Reshaping a minibinder against flavodoxin

The binder covered a patch of Bradymonadales flavodoxin made of one helix face, the neighbouring strand and nearby loops, a surface that mixes charged side chains, hydrophobic ones and exposed backbone.

Target sequence: MRQALIVYESMFGDNEKVAYAIAQGLATGMRVDVMEVSSAPPRVDSSIDLLVVGGPTHMTRLSTERSRHRAEDESEEDWEPLSESGVREWLAGLKARGEVGRGAAAAFGTNLQEPKWLSKVGQASRAIGRRLKHLGFELIEAPQTFFVEGTEGPLVEGEAERAHRFGVALARHFGEAPRPHA

Starting binder, 93 residues: MSAREFRALLRQSGGMFGSDPEEILNPEIEAGAVERARAFLEVTGDPEALRYFVKNAAHRIRFLLRNNPDLSPEEREALAEARAELKEILKSL

Backbone model:
């Protein structure tokens, strides 16, 4: 009945793992669809009750075509990069088409844990949250950043579980009758 | 077919719209993605929508192959075969 859509950008698979951990938490109380951003339609269907958007932090900002190309060159993927276009472009496309956000949204992202001064600056999750609010969505939780140990991961210990708990918390906004936690 | 009917079909087929964590990234369900893609096209007649369906199914299979340590050799082979066929379908669209 109530539906969530996760749209994510991932360069090396870390934000993808976060997206699916969030999805598993959301599924305790909602129907969930997960789409990689370059495979997401250029609109949000009116049946979606919660839109969750996430991307990695590149140089303290959302990725660009140039930074995605550099990340692609460092990838050992045998098919193609995990994301060919970014969340920034996808959200801009929604705005350009006059899509008006209605209902709830949430934002997340990944960032390097080290060095600590860099991990505190210009997080993608906050940039995404601002764009969702500008589209008219209501952020129902604070933007969340999940940390990685290096460019290609892994996620910092405990972050996947924290992402799952974030998904459970989001789902509770839409239900009164609790389901057992996984 | 209406958008509502299509979504109902996807839910019946165990697609991306599952409400149970175990239904998300289920190896058996994802291994059948080629048959679901054919059913989707036959029901909807919409090759552009099929493109999104196929791309997302291929991404989920890749994620399973890379990240699920508990896949049996049989499951791994079935998923790899399905992914290869989905990639061929995508090239033809």
């Amino acid at each position: 009945m109530r539906q969530a859509l996760i749209v994510y950008e991932s360069m090396f698979g870390d934000n993808e793992k976060v997206a699916y951990a969030i999805a598993q938490g959301l599924a305790t109380g909602m129907r969930v669809d997960v789409m990689e951003v370059s495979s997401a339609p250029p609109r949000v269907d009116s049946s979606i009750d919660l839109l969750v958007v996430g991307g990695p932090t590149h140089m303290t900002r959302l990725s660009t075509e140039r930074s995605r190309h550099r990340a692609e060159d460092e990838s050992e993927e045998d098919w193609e990069p995990l994301s060919e276009s970014g969340v920034r472009e996808w959200l801009a496309g929604l705005k350009a088409r006059g899509e008006v956000g209605r209902g709830a949204a949430a934002a997340f992202g990944t960032n390097l844990q080290e060095p600590k001064w860099l991990s505190k600056v210009g997080q993608a999750s906050r940039a995404i949250g601002r764009r969702l609010k500008h589209l008219g969505f209501e952020l129902i939780e604070a933007p969340q950043t999940f940390f990685v140990e290096g460019t290609e991961g892994p996620l910092v210990e405990g972050e996947a579980e924290r992402a799952h708990r974030f998904g459970v918390a989001l789902a509770r906004h839409f239900g009164e009758a609790p389901r057992p936690h996984a | 077919m209406s958008a509502r009917e299509f979504r109902a079909l996807l839910r019946q087929s165990g697609g991306m719209f599952g409400s149970d964590p175990e239904e998300i990234l289920n190896p058996e369900i994802e291994a059948g993605a080629v048959e679901r893609a054919r059913a989707f096209l036959e029901v909807t007649g919409d090759p552009e929508a099929l493109r999104y369906f196929v791309k997302n199914a291929a991404h989920r299979i890749r994620f399973l192959l890379r990240n699920n340590p508990d896949l049996s050799p049989e499951e791994r082979e079935a998923l790899a075969e399905a992914r290869a066929e989905l990639k061929e379908i995508l090239k033809s669209l």

The binder began with a loop against the target's helix and strand, while its third helix ran from target Pro41 across to Tyr20. Every structure and outcome here was computed, and none came from measurement. Each step made one replacement in the best design so far, the current lead.

The first step, P21A, greatly improved predicted affinity. Like the proline, alanine at this loop position rested on target Ala27, but the binder shifted. Its Gly18 gained a backbone hydrogen bond to target Arg31, and its Asp20 and Glu23 formed salt bridges with that residue. Binder Arg11 left the like-charged Arg31, and binder Arg7 lost its bridge to target Asp45. Removing the proline ring probably let the loop settle differently. This became the current lead.

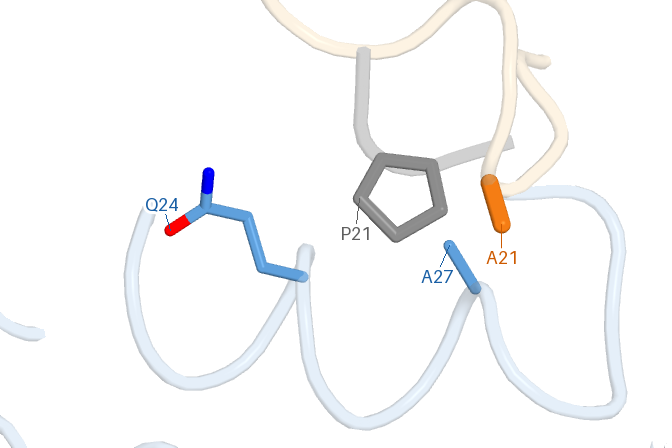
P21A beside target Gln24 and Ala27, with the old side chain gray, the new one orange and target residues blue. Only one of the repeated predictions is pictured each time, with dashes for its possible hydrogen bonds; the description keeps to bonds found in a majority of the models.

With F17K installed, the binder was predicted to be about equivalent, and the lead stood. The loop phenylalanine had only grazed target Gln3 and Asp33. Lysine grazed those and Arg31, with no salt bridge to the aspartate. Binder Gly18 gained a backbone hydrogen bond to target Gln3, without evident benefit.

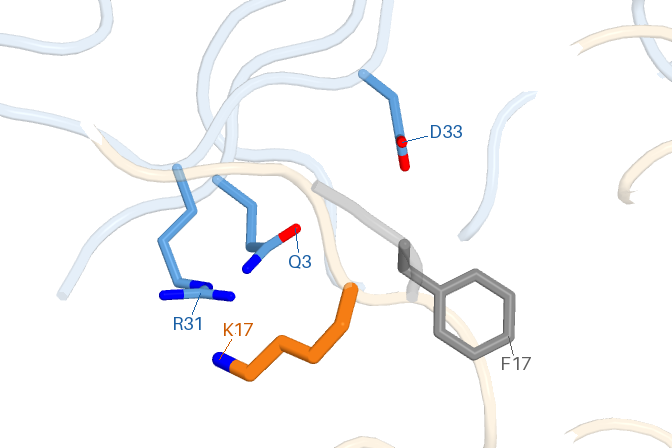
F17K with target Gln3, Arg31 and Asp33.

G15E against the current lead was roughly a tie in modelled binding. Neither residue made a lasting contact with the target, so the added charge apparently had no partner. The loop kept its glycine.

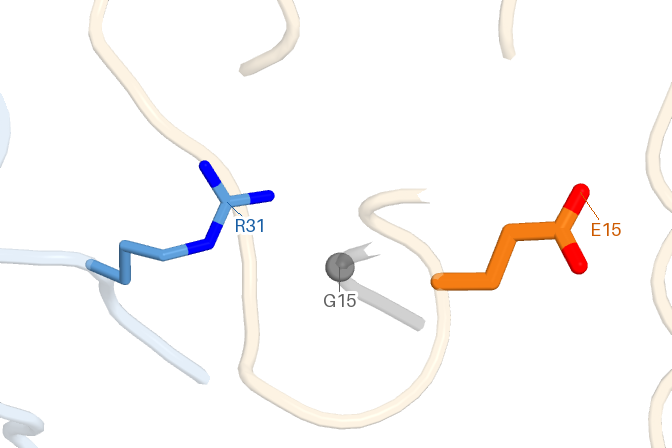
G15E with target Arg31.

Predicted affinity after R60G was sharply reduced. Arg60, on the binder's third helix, had lain against target Tyr20, which glycine scarcely reached. The binder moved, and its Asn56 and His59 lost their hydrogen bonds to target Ser39. Arginine's long side chain offers packing surface as well as charge, and may have propped the helix in place.

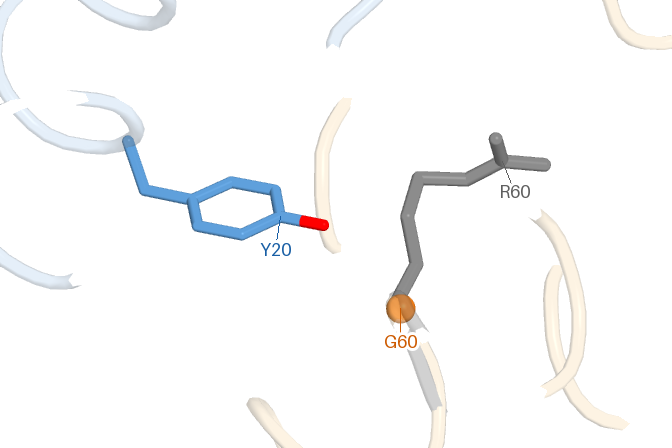
R60G with target Tyr20.

With G18W in the loop, the model gave a far inferior binder. Glycine's backbone bond to target Arg31 gave way to one with Val32, and the indole lay on target Tyr20 and Val34. Binder Phe17 also settled against target Gln3, Asp33 and Ile48, while binder Leu25 came off target Gln24. The extra contacts may have cost the loop a shape that favoured glycine.

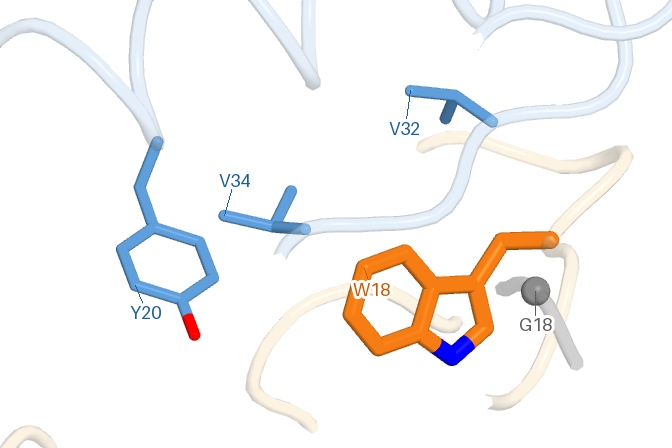
G18W with target Tyr20, Val32 and Val34, the old binder superposed on the new pose.

Between N56E and the current lead, computed binding strongly favoured the lead. Asn56, on the third helix, had touched target Met35 and hydrogen-bonded to the backbone of Ser39. The variant could not be placed reliably. Glutamate is longer, charged and lacks asparagine's hydrogen-bond donor, any of which might matter here.

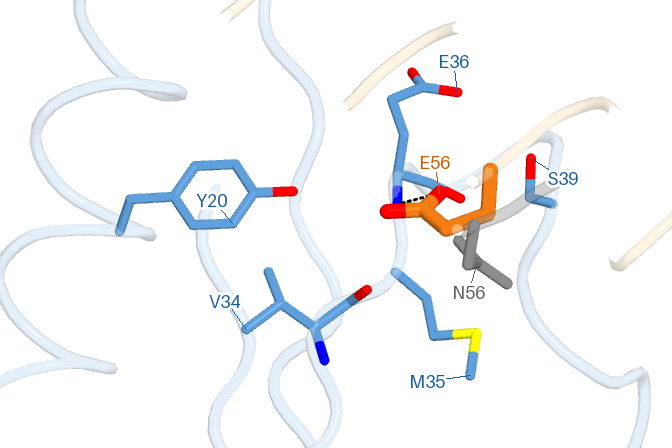
N56E with target Tyr20, Val34, Met35, Glu36 and Ser39.

After R60L, expected affinity fell steeply. Where arginine had leaned on target Tyr20, leucine yielded no dependable arrangement of the complex. Leucine is hydrophobic and suits helices, so taken with the glycine result, this suggested a need for arginine's reach or its flat, charged tip.

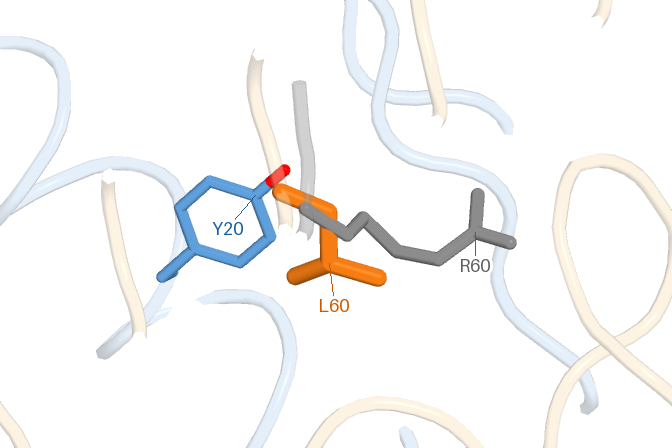
R60L with target Tyr20.

Carrying D20V, the binder was predicted to be much poorer. The loop aspartate had paired with target Arg31, and the variant had no well-defined binding mode. Valine cannot make that salt bridge, but its branched side chain might also have disturbed the loop, and this step could not separate the two effects.

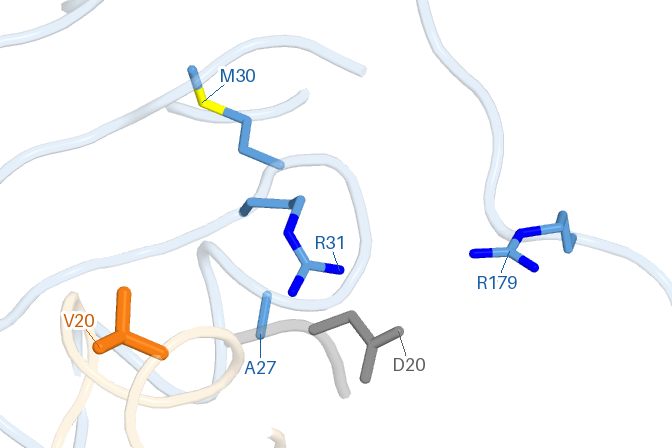
D20V, superposed on the earlier design's pose, with target Ala27, Met30, Arg31 and Arg179.

L25I lost to the current lead by a wide margin in modelled binding. The loop leucine had spanned target Tyr20 and Gln24, whereas isoleucine held only Tyr20. The pose changed, breaking the links from binder Gly18 and Asp20 to target Arg31, and from binder Ser19 to the backbone of target Val32. Binder Lys55 gained a hydrogen bond to target Ser38, but binder Arg11 again approached Arg31. Moving the branch point toward the backbone seemed enough to unseat the loop.

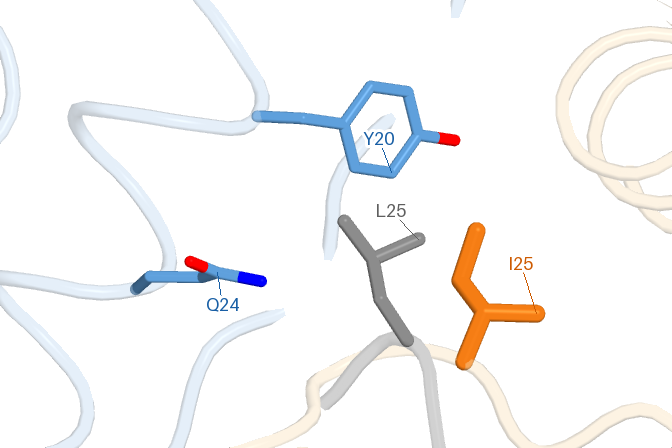
L25I with target Tyr20 and Gln24.

Computed affinity improved after E23D. The shorter loop side chain gave up its salt bridge with target Arg31 and found no steady partner, while binder Gly18 gained a backbone hydrogen bond to target Gln3. That bond had also appeared with F17K, so the contacts did not readily explain the gain. P21A/E23D became the current lead.

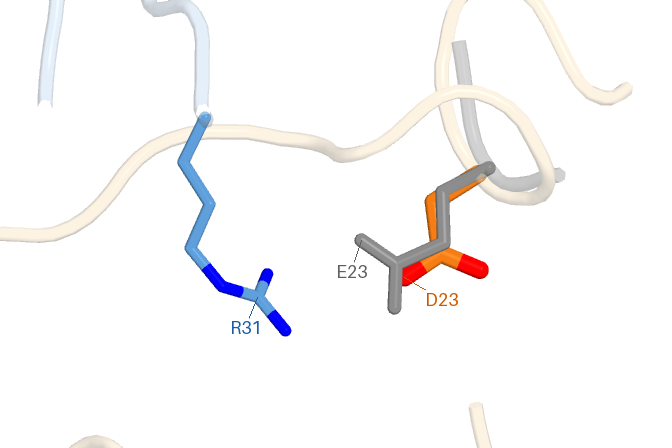
E23D with target Arg31.

With L25F added, the binder was expected to be far inferior. Leucine had fitted against target Tyr20 and Gln24, but phenylalanine gave no trustworthy pose. Together with the isoleucine result, this implied that the site depended on shape as well as hydrophobicity.

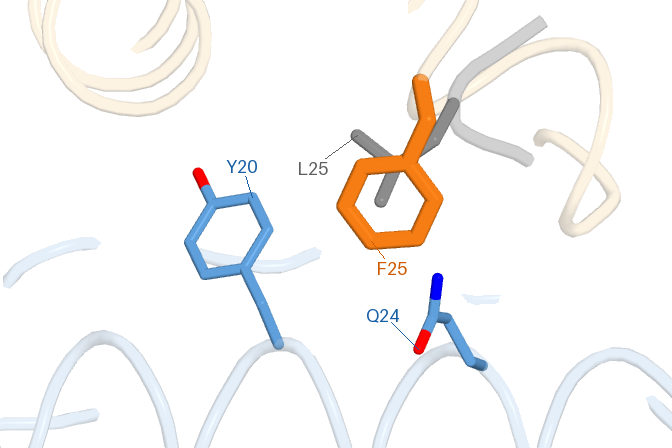
L25F with target Tyr20 and Gln24.

I24L against the current lead gave the predicted advantage to the variant. Isoleucine in the loop had touched target Ala23, Gln24 and Ala27; leucine kept the first two, and binder Asp20 lost its bridge to target Arg31. That bridge was apparently dispensable here. No new contact accounted for the gain, though leucine may have suited the local backbone better. The replacement was carried forward.

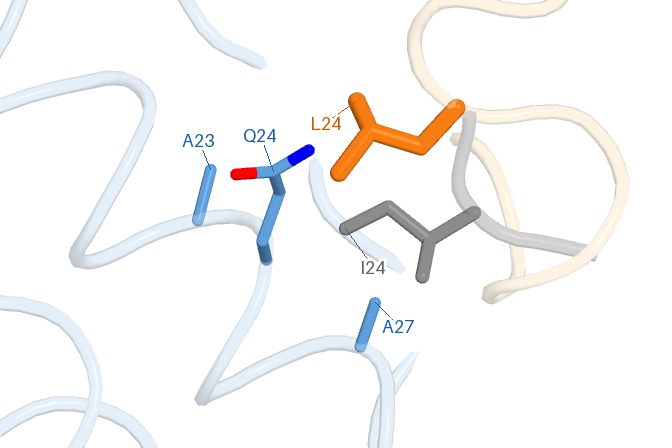
I24L with target Ala23, Gln24 and Ala27.

Modelled affinity after S19W was reduced. This loop residue kept its main-chain hydrogen bond with target Val32, but binder Leu25 lost touch with target Gln24. Accommodating the indole may have disturbed packing further along the loop.

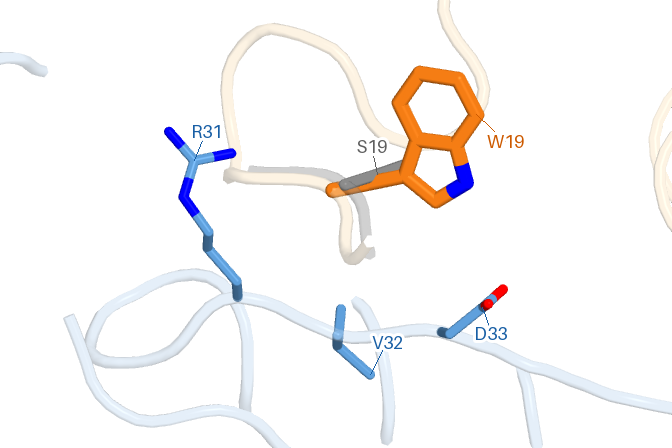
S19W with target Arg31, Val32 and Asp33.

With F63L in place, the prediction was a much weaker binder. The ring, on the third helix, had covered target Glu16, Lys17 and Tyr20, and without it the binder's placement became uncertain. Leucine probably could not match that broad, flat surface against a tyrosine and the aliphatic stems of two charged residues.

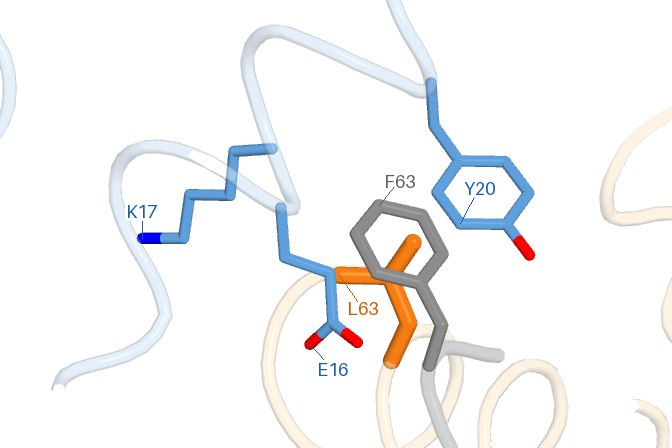
F63L with target Glu16, Lys17 and Tyr20.

Set against G18S, the current lead was far ahead in computed binding. Glycine's backbone had bonded to target Arg31 and Asp33. Serine engaged only Arg31, adding a side-chain hydrogen bond and packing, while binder Leu25 again left target Gln24. Since small and large side chains both fared badly, the loop probably needed glycine's conformational freedom.

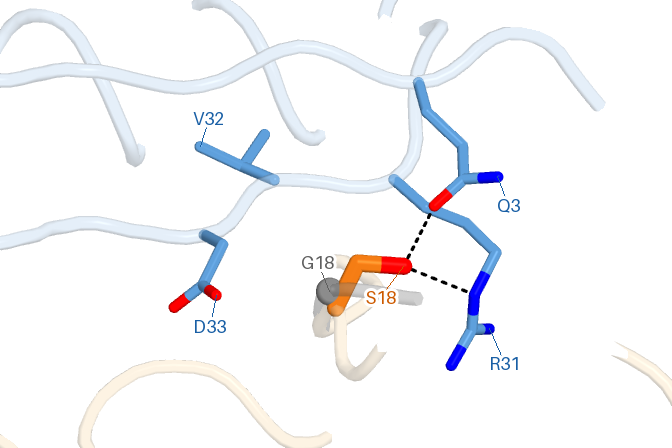
G18S with target Gln3, Arg31, Val32 and Asp33.

The best design overall was P21A/E23D/I24L, predicted to bind far better than the start, with a confidently modelled interface.

Final sequence: MSAREFRALLRQSGGMFGSDAEDLLNPEIEAGAVERARAFLEVTGDPEALRYFVKNAAHRIRFLLRNNPDLSPEEREALAEARAELKEILKSL

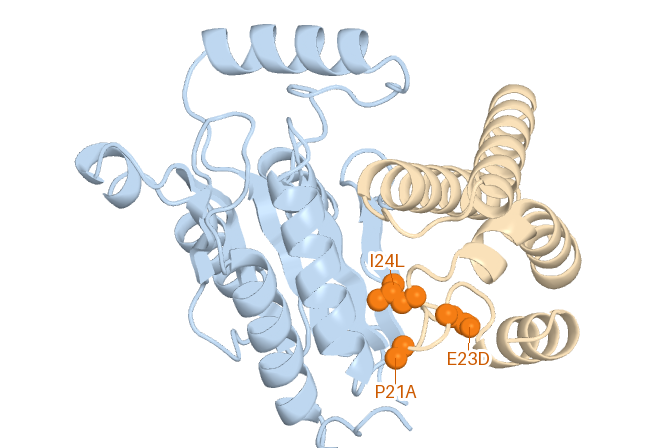
The final complex, with the target pale blue, the binder pale orange and the P21A/E23D/I24L side chains as orange spheres.

For this target, the predictions favoured a binder loop that met the strand through its backbone, using Gly18 and Ser19, and met the helix with compact hydrophobic side chains: Ala21 on target Ala27, Leu24 on Ala23 and Gln24, and Leu25 on Tyr20 and Gln24. Several poorer variants shared the loss of Leu25's contact with Gln24. Aspartate was preferred to glutamate at binder position 23, and salt bridges to target Arg31 were not required.

On the third helix, they favoured keeping the Asn56 amide at target Met35 and Ser39, and the long Arg60 and aromatic Phe63 around target Tyr20. Binder Tyr52, Lys55, His59 and Arg62 also made contacts but were never varied. The changes to avoid were a side chain at binder position 18, bulk at 19, valine at 20, a reshaped leucine at 25, glutamate at 56, and smaller residues at 60 or 63.